# Editing a minibinder against Exig_1155

The target, UPF0178 protein Exig_1155 from Bacillota: MKIWIDADGCPVVDLTIRLSRGYEVFLVCDTAHQFNRAGATTITIGQGHDAVDFAIVNRMAPGDIVVTQDYGLAALALARKGQAIDQNGRVFTNENIDFLLHTRHVGQEIRRAGGRTKGPKKRTRQEDASFEQSFSRLLTEKTD

The starting binder, 64 residues long: SIELERFLERQQPKVGLRGALDKMIDFLFLKLKEEGIKDPKKIRKRFREYRKIFNEFVERVLNQ

The predicted pose of the binder on its target:
Amino acid sequence: MKIWIDADGCPVVDLTIRLSRGYEVFLVCDTAHQFNRAGATTITIGQGHDAVDFAIVNRMAPGDIVVTQDYGLAALALARKGQAIDQNGRVFTNENIDFLLHTRHVGQEIRRAGGRTKGPKKRTRQEDASFEQSFSRLLTEKTD
Amino acid sequence: SIELERFLERQQPKVGLRGALDKMIDFLFLKLKEEGIKDPKKIRKRFREYRKIFNEFVERVLNQ
Repeated sequence: MKIWIDADGCPVVDLTIRLSRGYEVFLVCDTAHQFNRAGATTITIGQGHDAVDFAIVNRMAPGDIVVTQDYGLAALALARKGQAIDQNGRVFTNENIDFLLHTRHVGQEIRRAGGRTKGPKKRTRQEDASFEQSFSRLLTEKTD
Repeated sequence: SIELERFLERQQPKVGLRGALDKMIDFLFLKLKEEGIKDPKKIRKRFREYRKIFNEFVERVLNQ
């Protein structure tokens, strides 16, 4: 089982590495910056959001965990029989991903002309704890 | 459905797997609008059916 981190803008990189002792951890980003962390291998991909998605999905195996806030990447990870979790500890499943993609599409349809959502709020210790609890549970579950 | 599978086969070489997912979602909502489907349970069921076909398509693309 490998851990794939969609690293650009991810507030849980260091927490994920600490929780993933004994697993291979990959940091995947689309920047020219070296984004290095002890305990993880960095894969830097050329510009473009879809390039990171393809890099992860093409390399992952069933049972791997993808850390991302992107519903599209999460859906692809689930298509590969992997697991996906966001920075707040929401585990993406085949049951909830359809609703999340649907809600995003409806919101975009209504607000396309000028809609912006609020920027992220300041991250709290409770959000870190929620991520830690959910992520640790995924590490102990056996995959098919 | 055969219609969705043929659509995905035409789209994936042009836009990749992520683009094909996005195109499938657009196609699904156009179909729902044409059929006048607004019931959340029916929408979720149709979405699940399309995603199942898409997931099988992803495996075919990456395992070939």

The site is mostly helical. It includes an acidic cluster (target D50, D53 and D70), a nonpolar stretch (target G72, L76 and A79) ending at target R80, and a helix running from target N94 through H105. Binder helix 2 brings R18, L21, I25 and F29 to this surface, and binder helix 3 brings F47, R51, F54, N55, V58, E59 and L62.

Every structure and binding effect here is inferred by computation, not measured. Each variant is built from and compared with the template, the best design so far. Edits always refer to the binder, and target residues are marked as such.

## Helix 3 and its neighbours

Is the combination of D22E, F47L and R51E an upgrade? No, it is a large predicted downgrade. In the template, F47 rests against target D98, L101 and H102, while R51 forms a salt bridge with target D98 and a hydrogen bond with target N94. D22 only grazes target R104. The variant cannot be placed reliably on the target. Repulsion between E51 and target D98 is plausible, but the three edits cannot be separated here.

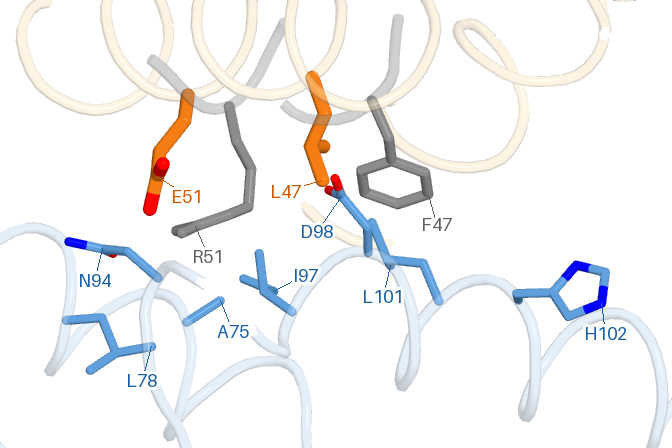
R51E and F47L near target N94, D98, L101 and H102, with old side chains gray, new ones orange and target residues blue. Each close-up shows one of several predicted models, with close polar atoms joined by dashes; some don't hold up in repeat predictions, and the text doesn't count them.

Does V58T make a stronger binder than the template, or a weaker one? A much weaker one, by prediction. V58 sits against target A79, whereas the variant has no dependable modelled position. Threonine is about the size of valine but trades a methyl for a hydroxyl, which suggests that this contact needs to stay nonpolar.

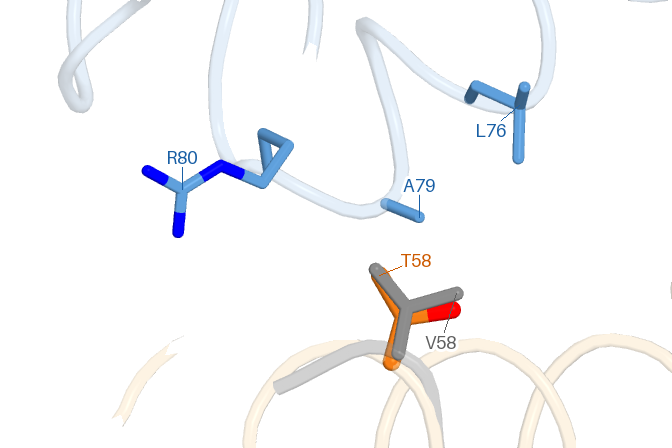
V58T beside target L76, A79 and R80.

What is the predicted effect of F47M on binding? Positive. Methionine keeps the contacts with target D98 and L101 and gives up the one with target H102, while binder R44 comes to lie against target D98 and F99. A flexible nonpolar chain may let the helices settle together more easily than a rigid ring does. This variant becomes the template.

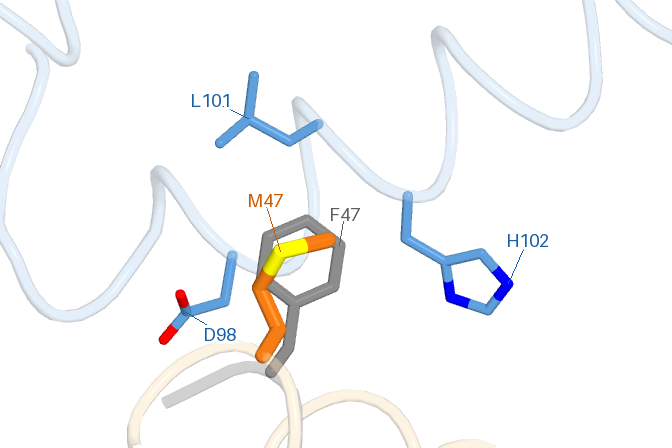
F47M beside target D98, L101 and H102.

## The acidic cluster and the nonpolar contacts

Are R18K, I25V and N55D together an upgrade? Yes, a predicted upgrade. R18 forms salt bridges with target D53 and D70 but lies close to the like charge of target R104. K18 keeps both bridges, adds one to target D50 and avoids that close approach. V25 still touches target L101 and H105, and D55 still touches target A79.

Nearby, binder L17 gains target L76, L21 moves from target G72 to L101, and M47 reaches target H102, although binder I43 and R44 each give up a contact. Better charge pairing is an attractive explanation, but this variant does not isolate it. All three edits join F47M in the template.

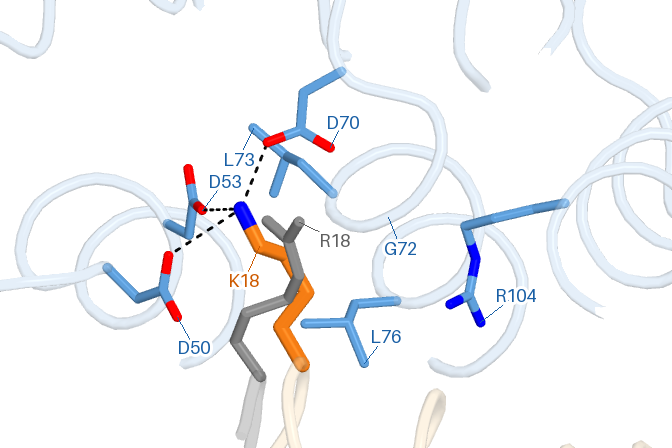
R18K among target D50, D53, D70 and R104.

Which better describes the L62R variant, a stronger binder or a weaker one? A far weaker one, as modelled. L62 nestles among target F54, V57, N58 and R80. R62 makes no lasting contact, and the binder sits differently on the target. The edit probably both removes useful nonpolar packing and brings a positive charge too near target R80.

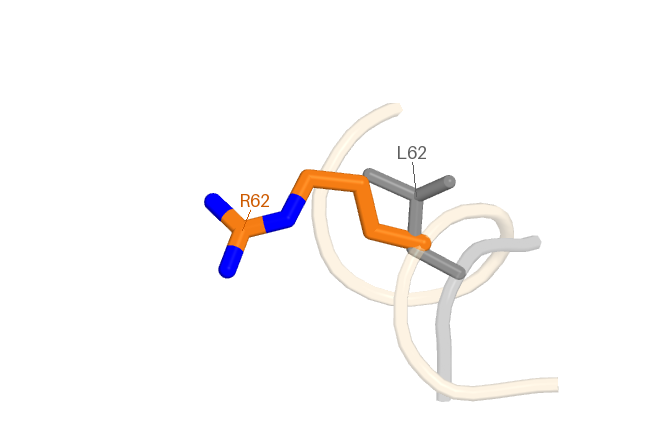
L62R, with the old binder superimposed on the new pose and no target residue near enough to draw.

How is L21I expected to affect binding? Negatively, and by a wide margin. L21 touches target L101, while I21 also reaches target G72 and L76, and binder M47 loses target H102. The added contacts do not explain the drop. Isoleucine branches closer to the backbone and may fit less comfortably, even while touching more of the target.

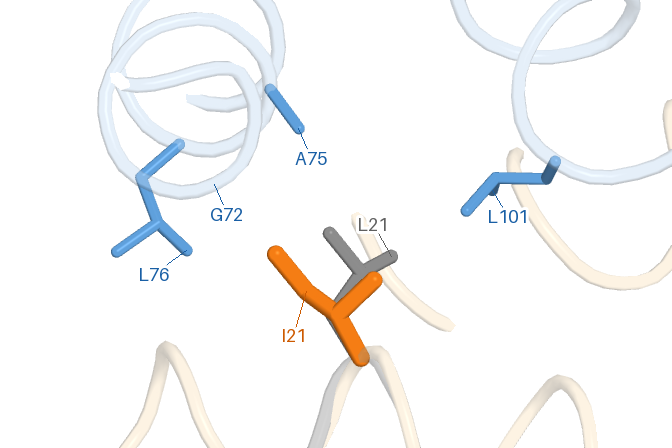
L21I among target G72, A75, L76 and L101.

Is the binder edit F54Y an upgrade? No, the prediction is a steep downgrade. Either ring lies against target L76. Elsewhere, D26 gains a hydrogen bond to target H105 and V58 reaches target L76, but M47 loses target H102 and L62 loses target N58. The new hydroxyl finds no hydrogen-bond partner on the target, so the cost may come from putting an unsatisfied polar group in nonpolar surroundings.

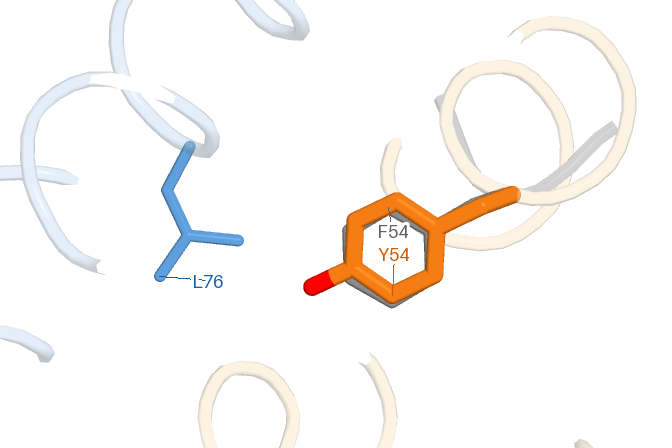
Binder F54Y beside target L76.

## Charged contacts and the packing around them

Is the E59I variant a stronger binder than the template, or a weaker one? Neither; it is predicted to bind about equally well. E59 forms a salt bridge with target R80, and I59 leans against the same arginine. Either the packing compensates or the bridge contributes little. The template keeps E59.

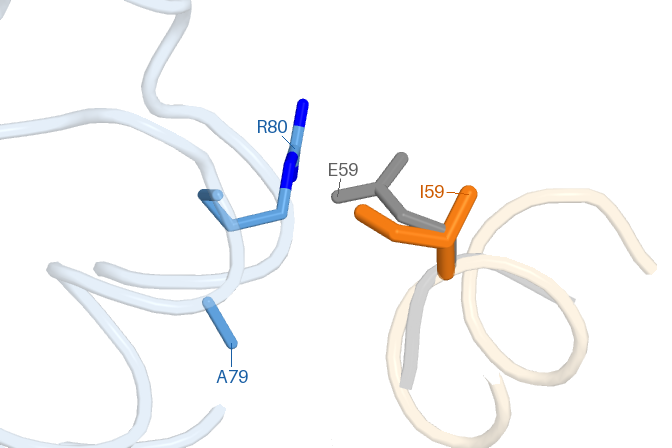
E59I beside target A79 and R80.

What does R51A do to predicted binding? The effect is strongly negative. Alanine can supply neither the hydrogen bond to target N94 nor the salt bridge with target D98. The binder takes up another position, with A51 against target F99, which suggests that the arginine helps hold helix 3 in register.

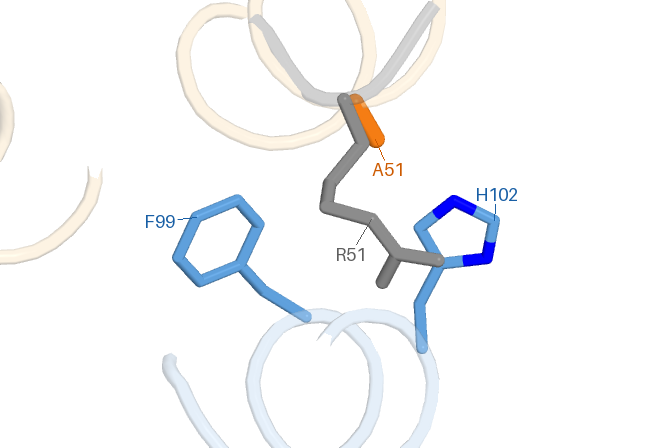
R51A near target F99 and H102, with the old binder superimposed on the new pose.

Do K18R, D55N and E59Q add up to an upgrade? No, to a large computed downgrade. R18 lacks the salt bridge to target D50 and again approaches target R104. N55 stays on target A79, and Q59 exchanges the bridge to target R80 for a hydrogen bond to the backbone of target A79. Binder L17, V25 and M47 each lose a contact as well. Two of these edits undo part of the earlier triple edit, but no single one can be blamed.

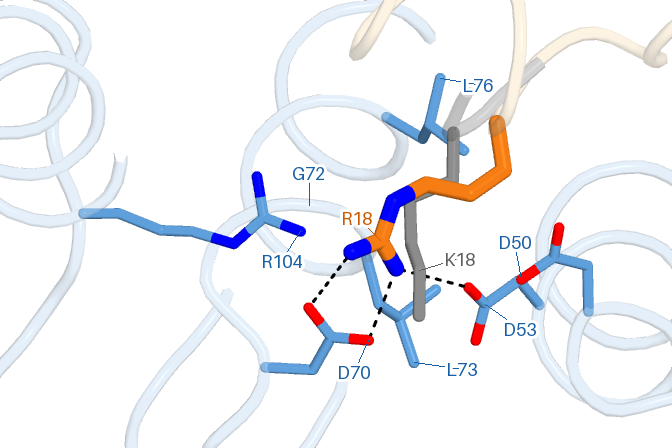
K18R among target D50, D53, D70 and R104.

Does K18Y give a stronger binder or a weaker one? A much weaker one, according to the prediction. Tyrosine lies across the acidic cluster and hydrogen-bonds to target D70 and R104, but it is neutral, so the salt bridges disappear. Binder V25 and L62 also lose packing. Filling this space apparently cannot make up for leaving its negative charge unmatched.

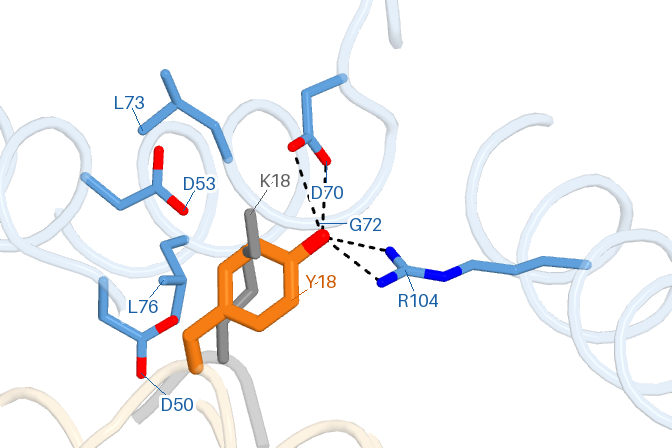
K18Y among target D50, D53, D70, G72 and R104.

What is the modelled effect of L21E on binding? Negative, and severely so. L21 rests on target L101, while the glutamate variant settles into no trustworthy arrangement. There are no new contacts to interpret, but pulling a carboxylate out of water and setting it against a leucine is likely to be costly.

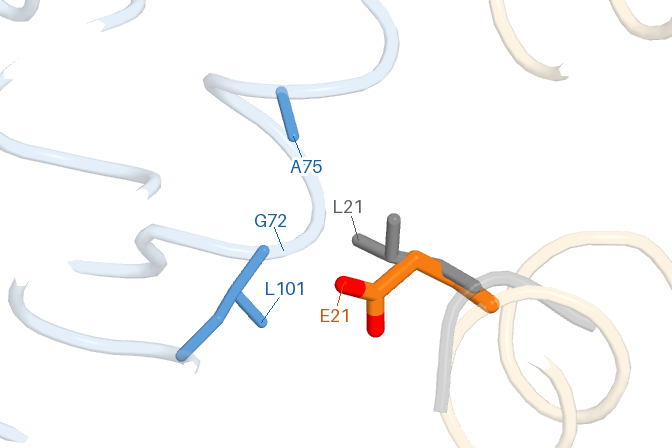
L21E near target G72, A75 and L101, with the variant superimposed on the template's pose.

Is E59R an upgrade? No, more of a predicted sidegrade. The salt bridge with target R80 gives way to a hydrogen bond with the backbone of target A79, and the new positive charge lies near target K81. Since acidic, nonpolar and basic side chains fare alike, position 59 seems to carry little of the interface. E59 stays in the template.

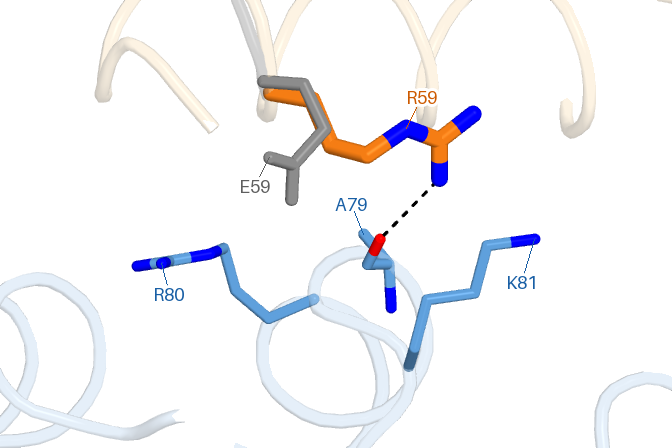
E59R beside target A79, R80 and K81.

## The target helix bearing D98 and R104

Which describes the D22F variant, a stronger binder or a weaker one? A stronger binder, as computed. In the template, D22 forms a salt bridge with target R104. F22 instead fits against target Y71, L101 and R104. Binder D26 gains a hydrogen bond to target H105, while M47 loses target H102 and K18 loses packing against target D50 but keeps that salt bridge. Covering nonpolar surface with a ring probably repays the lost ion pair. D22F is carried into the template.

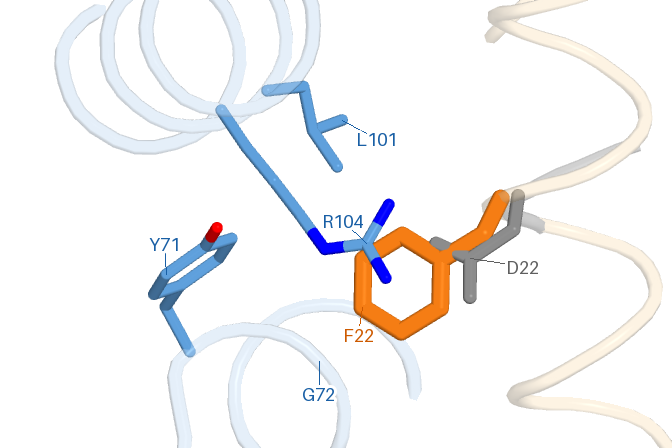
D22F among target Y71, G72, L101 and R104.

How does R51E on its own affect predicted binding? Very negatively. E51 touches target N94 and I97 but makes neither the hydrogen bond to target N94 nor the bridge to target D98, whose charge it now shares. Helix 2 changes partners too: L21 and F22 leave target L101, and L21 and V25 meet target L100. Together with R51A, this points to the arginine as an anchor for the wider interface.

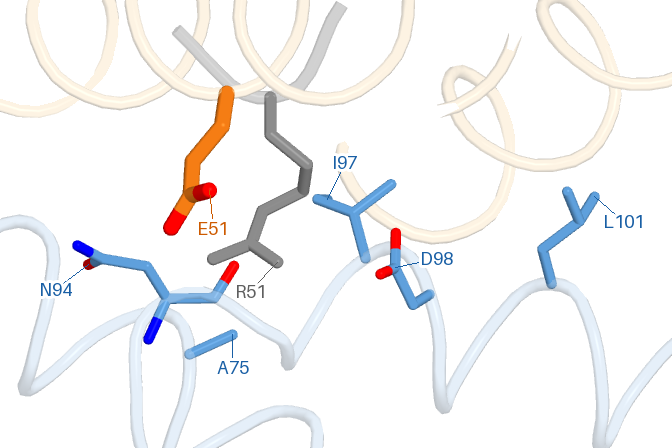
R51E near target N94, I97, D98 and L101.

Is the set F29Y, R51H and D55M an upgrade? No, it is modelled as a major downgrade. Y29 stays against target H102 and H105 and adds a hydrogen bond to the former, and M55 stays on target A79. H51 touches target I97 but loses the arginine's polar contacts. Binder R44 picks up a bridge to target D98, while F22 loses target Y71 and L62 loses target F54 and V57. The single edits at position 51 make R51H the main suspect, though the other two may contribute.

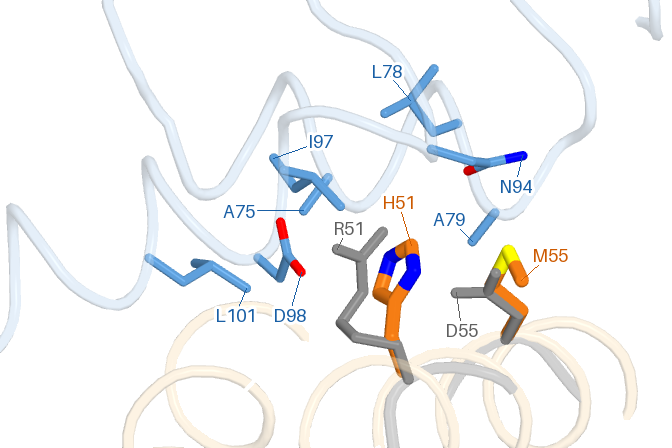
R51H and D55M near target A79, N94, I97 and D98.

## Around target D50, D53 and D70

Does K18R alone make a stronger binder or a weaker one? A weaker one by prediction, though the drop is less severe than with tyrosine. Here arginine makes the same salt bridges as lysine, to target D50, D53 and D70, so the local contacts do not explain the difference. Binder F22 does lose target Y71, hinting that the bulkier charged group disturbs its neighbour one helical turn away.

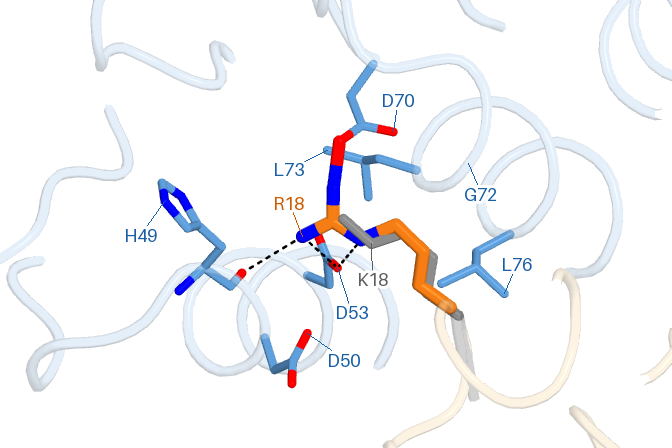
K18R among target D50, D53, D70 and G72.

What is the expected effect of K18G on binding? Negative, and heavily so. Glycine only brushes target D50 and L76, and all of the lysine's salt bridges are gone. It may also loosen helix 2, since glycine is a poor helix former. The result fits a need for a positive charge that reaches the acidic cluster.

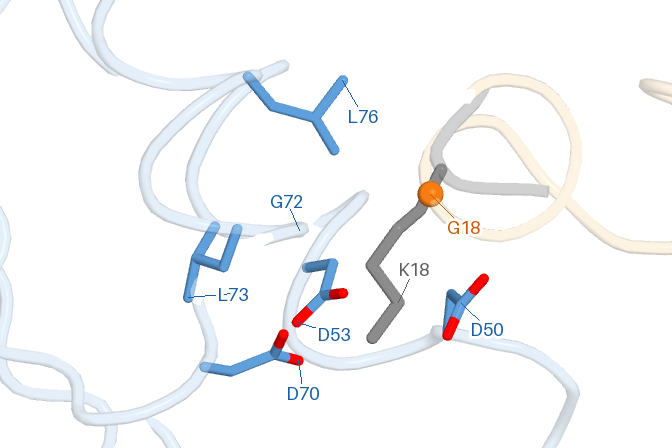
K18G near target D50, D53, D70 and L76.

Are K18R, L21Q and L62D together an upgrade? No, a large predicted downgrade. In the template, K18 pairs with the acidic cluster, L21 meets target L101, and L62 lies among target F54, V57, N58 and R80. The variant yields no convincing placement. Making both leucines polar probably hurts, as the earlier edits at these positions suggest, but each edit's share is unknown.

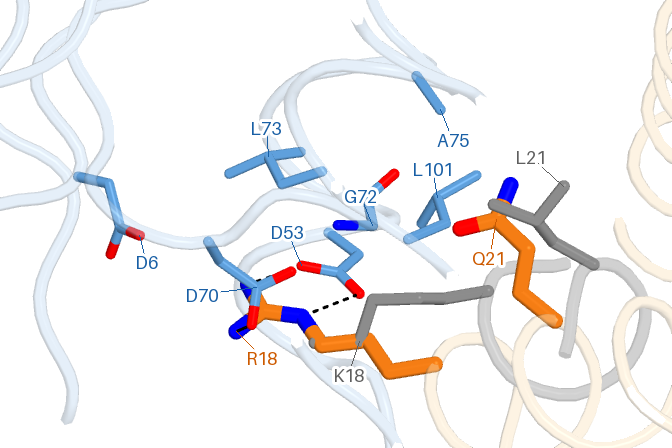
K18R and L21Q near target D53, D70, G72 and L101.

## The whole interface

The best design overall: SIELERFLERQQPKVGLKGALFKMVDFLFLKLKEEGIKDPKKIRKRMREYRKIFDEFVERVLNQ

It carries R18K, D22F, I25V, F47M and N55D. It is predicted to bind far better than the starting design, and its interface is modelled with confidence.

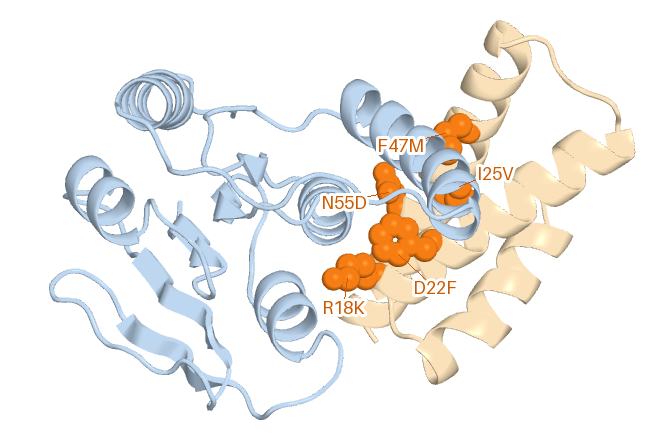
The final complex, with the target pale blue, the binder pale orange and the side chains that differ from the start as orange spheres.

The predictions favor two positive anchors on the binder. Position 18 faces target D50, D53 and D70 and does best with lysine among the residues tried, even ahead of arginine. Position 51 favors arginine, which engages target N94 and D98 alongside binder R48.

Around these anchors, they favor nonpolar side chains of particular shapes: leucine at 21 against target L101, phenylalanine at 22 against target Y71, L101 and R104, and methionine at 47 against target D98. Further along helix 3, they favor phenylalanine at 54 on target L76, valine at 58 on target A79, and leucine at 62 between target V57 and R80. Position 59 tolerates varied chemistry, while the edits at 25, 29 and 55 are never tested alone.

The predictions argue against removing or reversing either anchor's charge, putting charged groups at 21 or 62, adding a hydroxyl at 54 or 58, and treating isoleucine as a substitute for leucine at 21.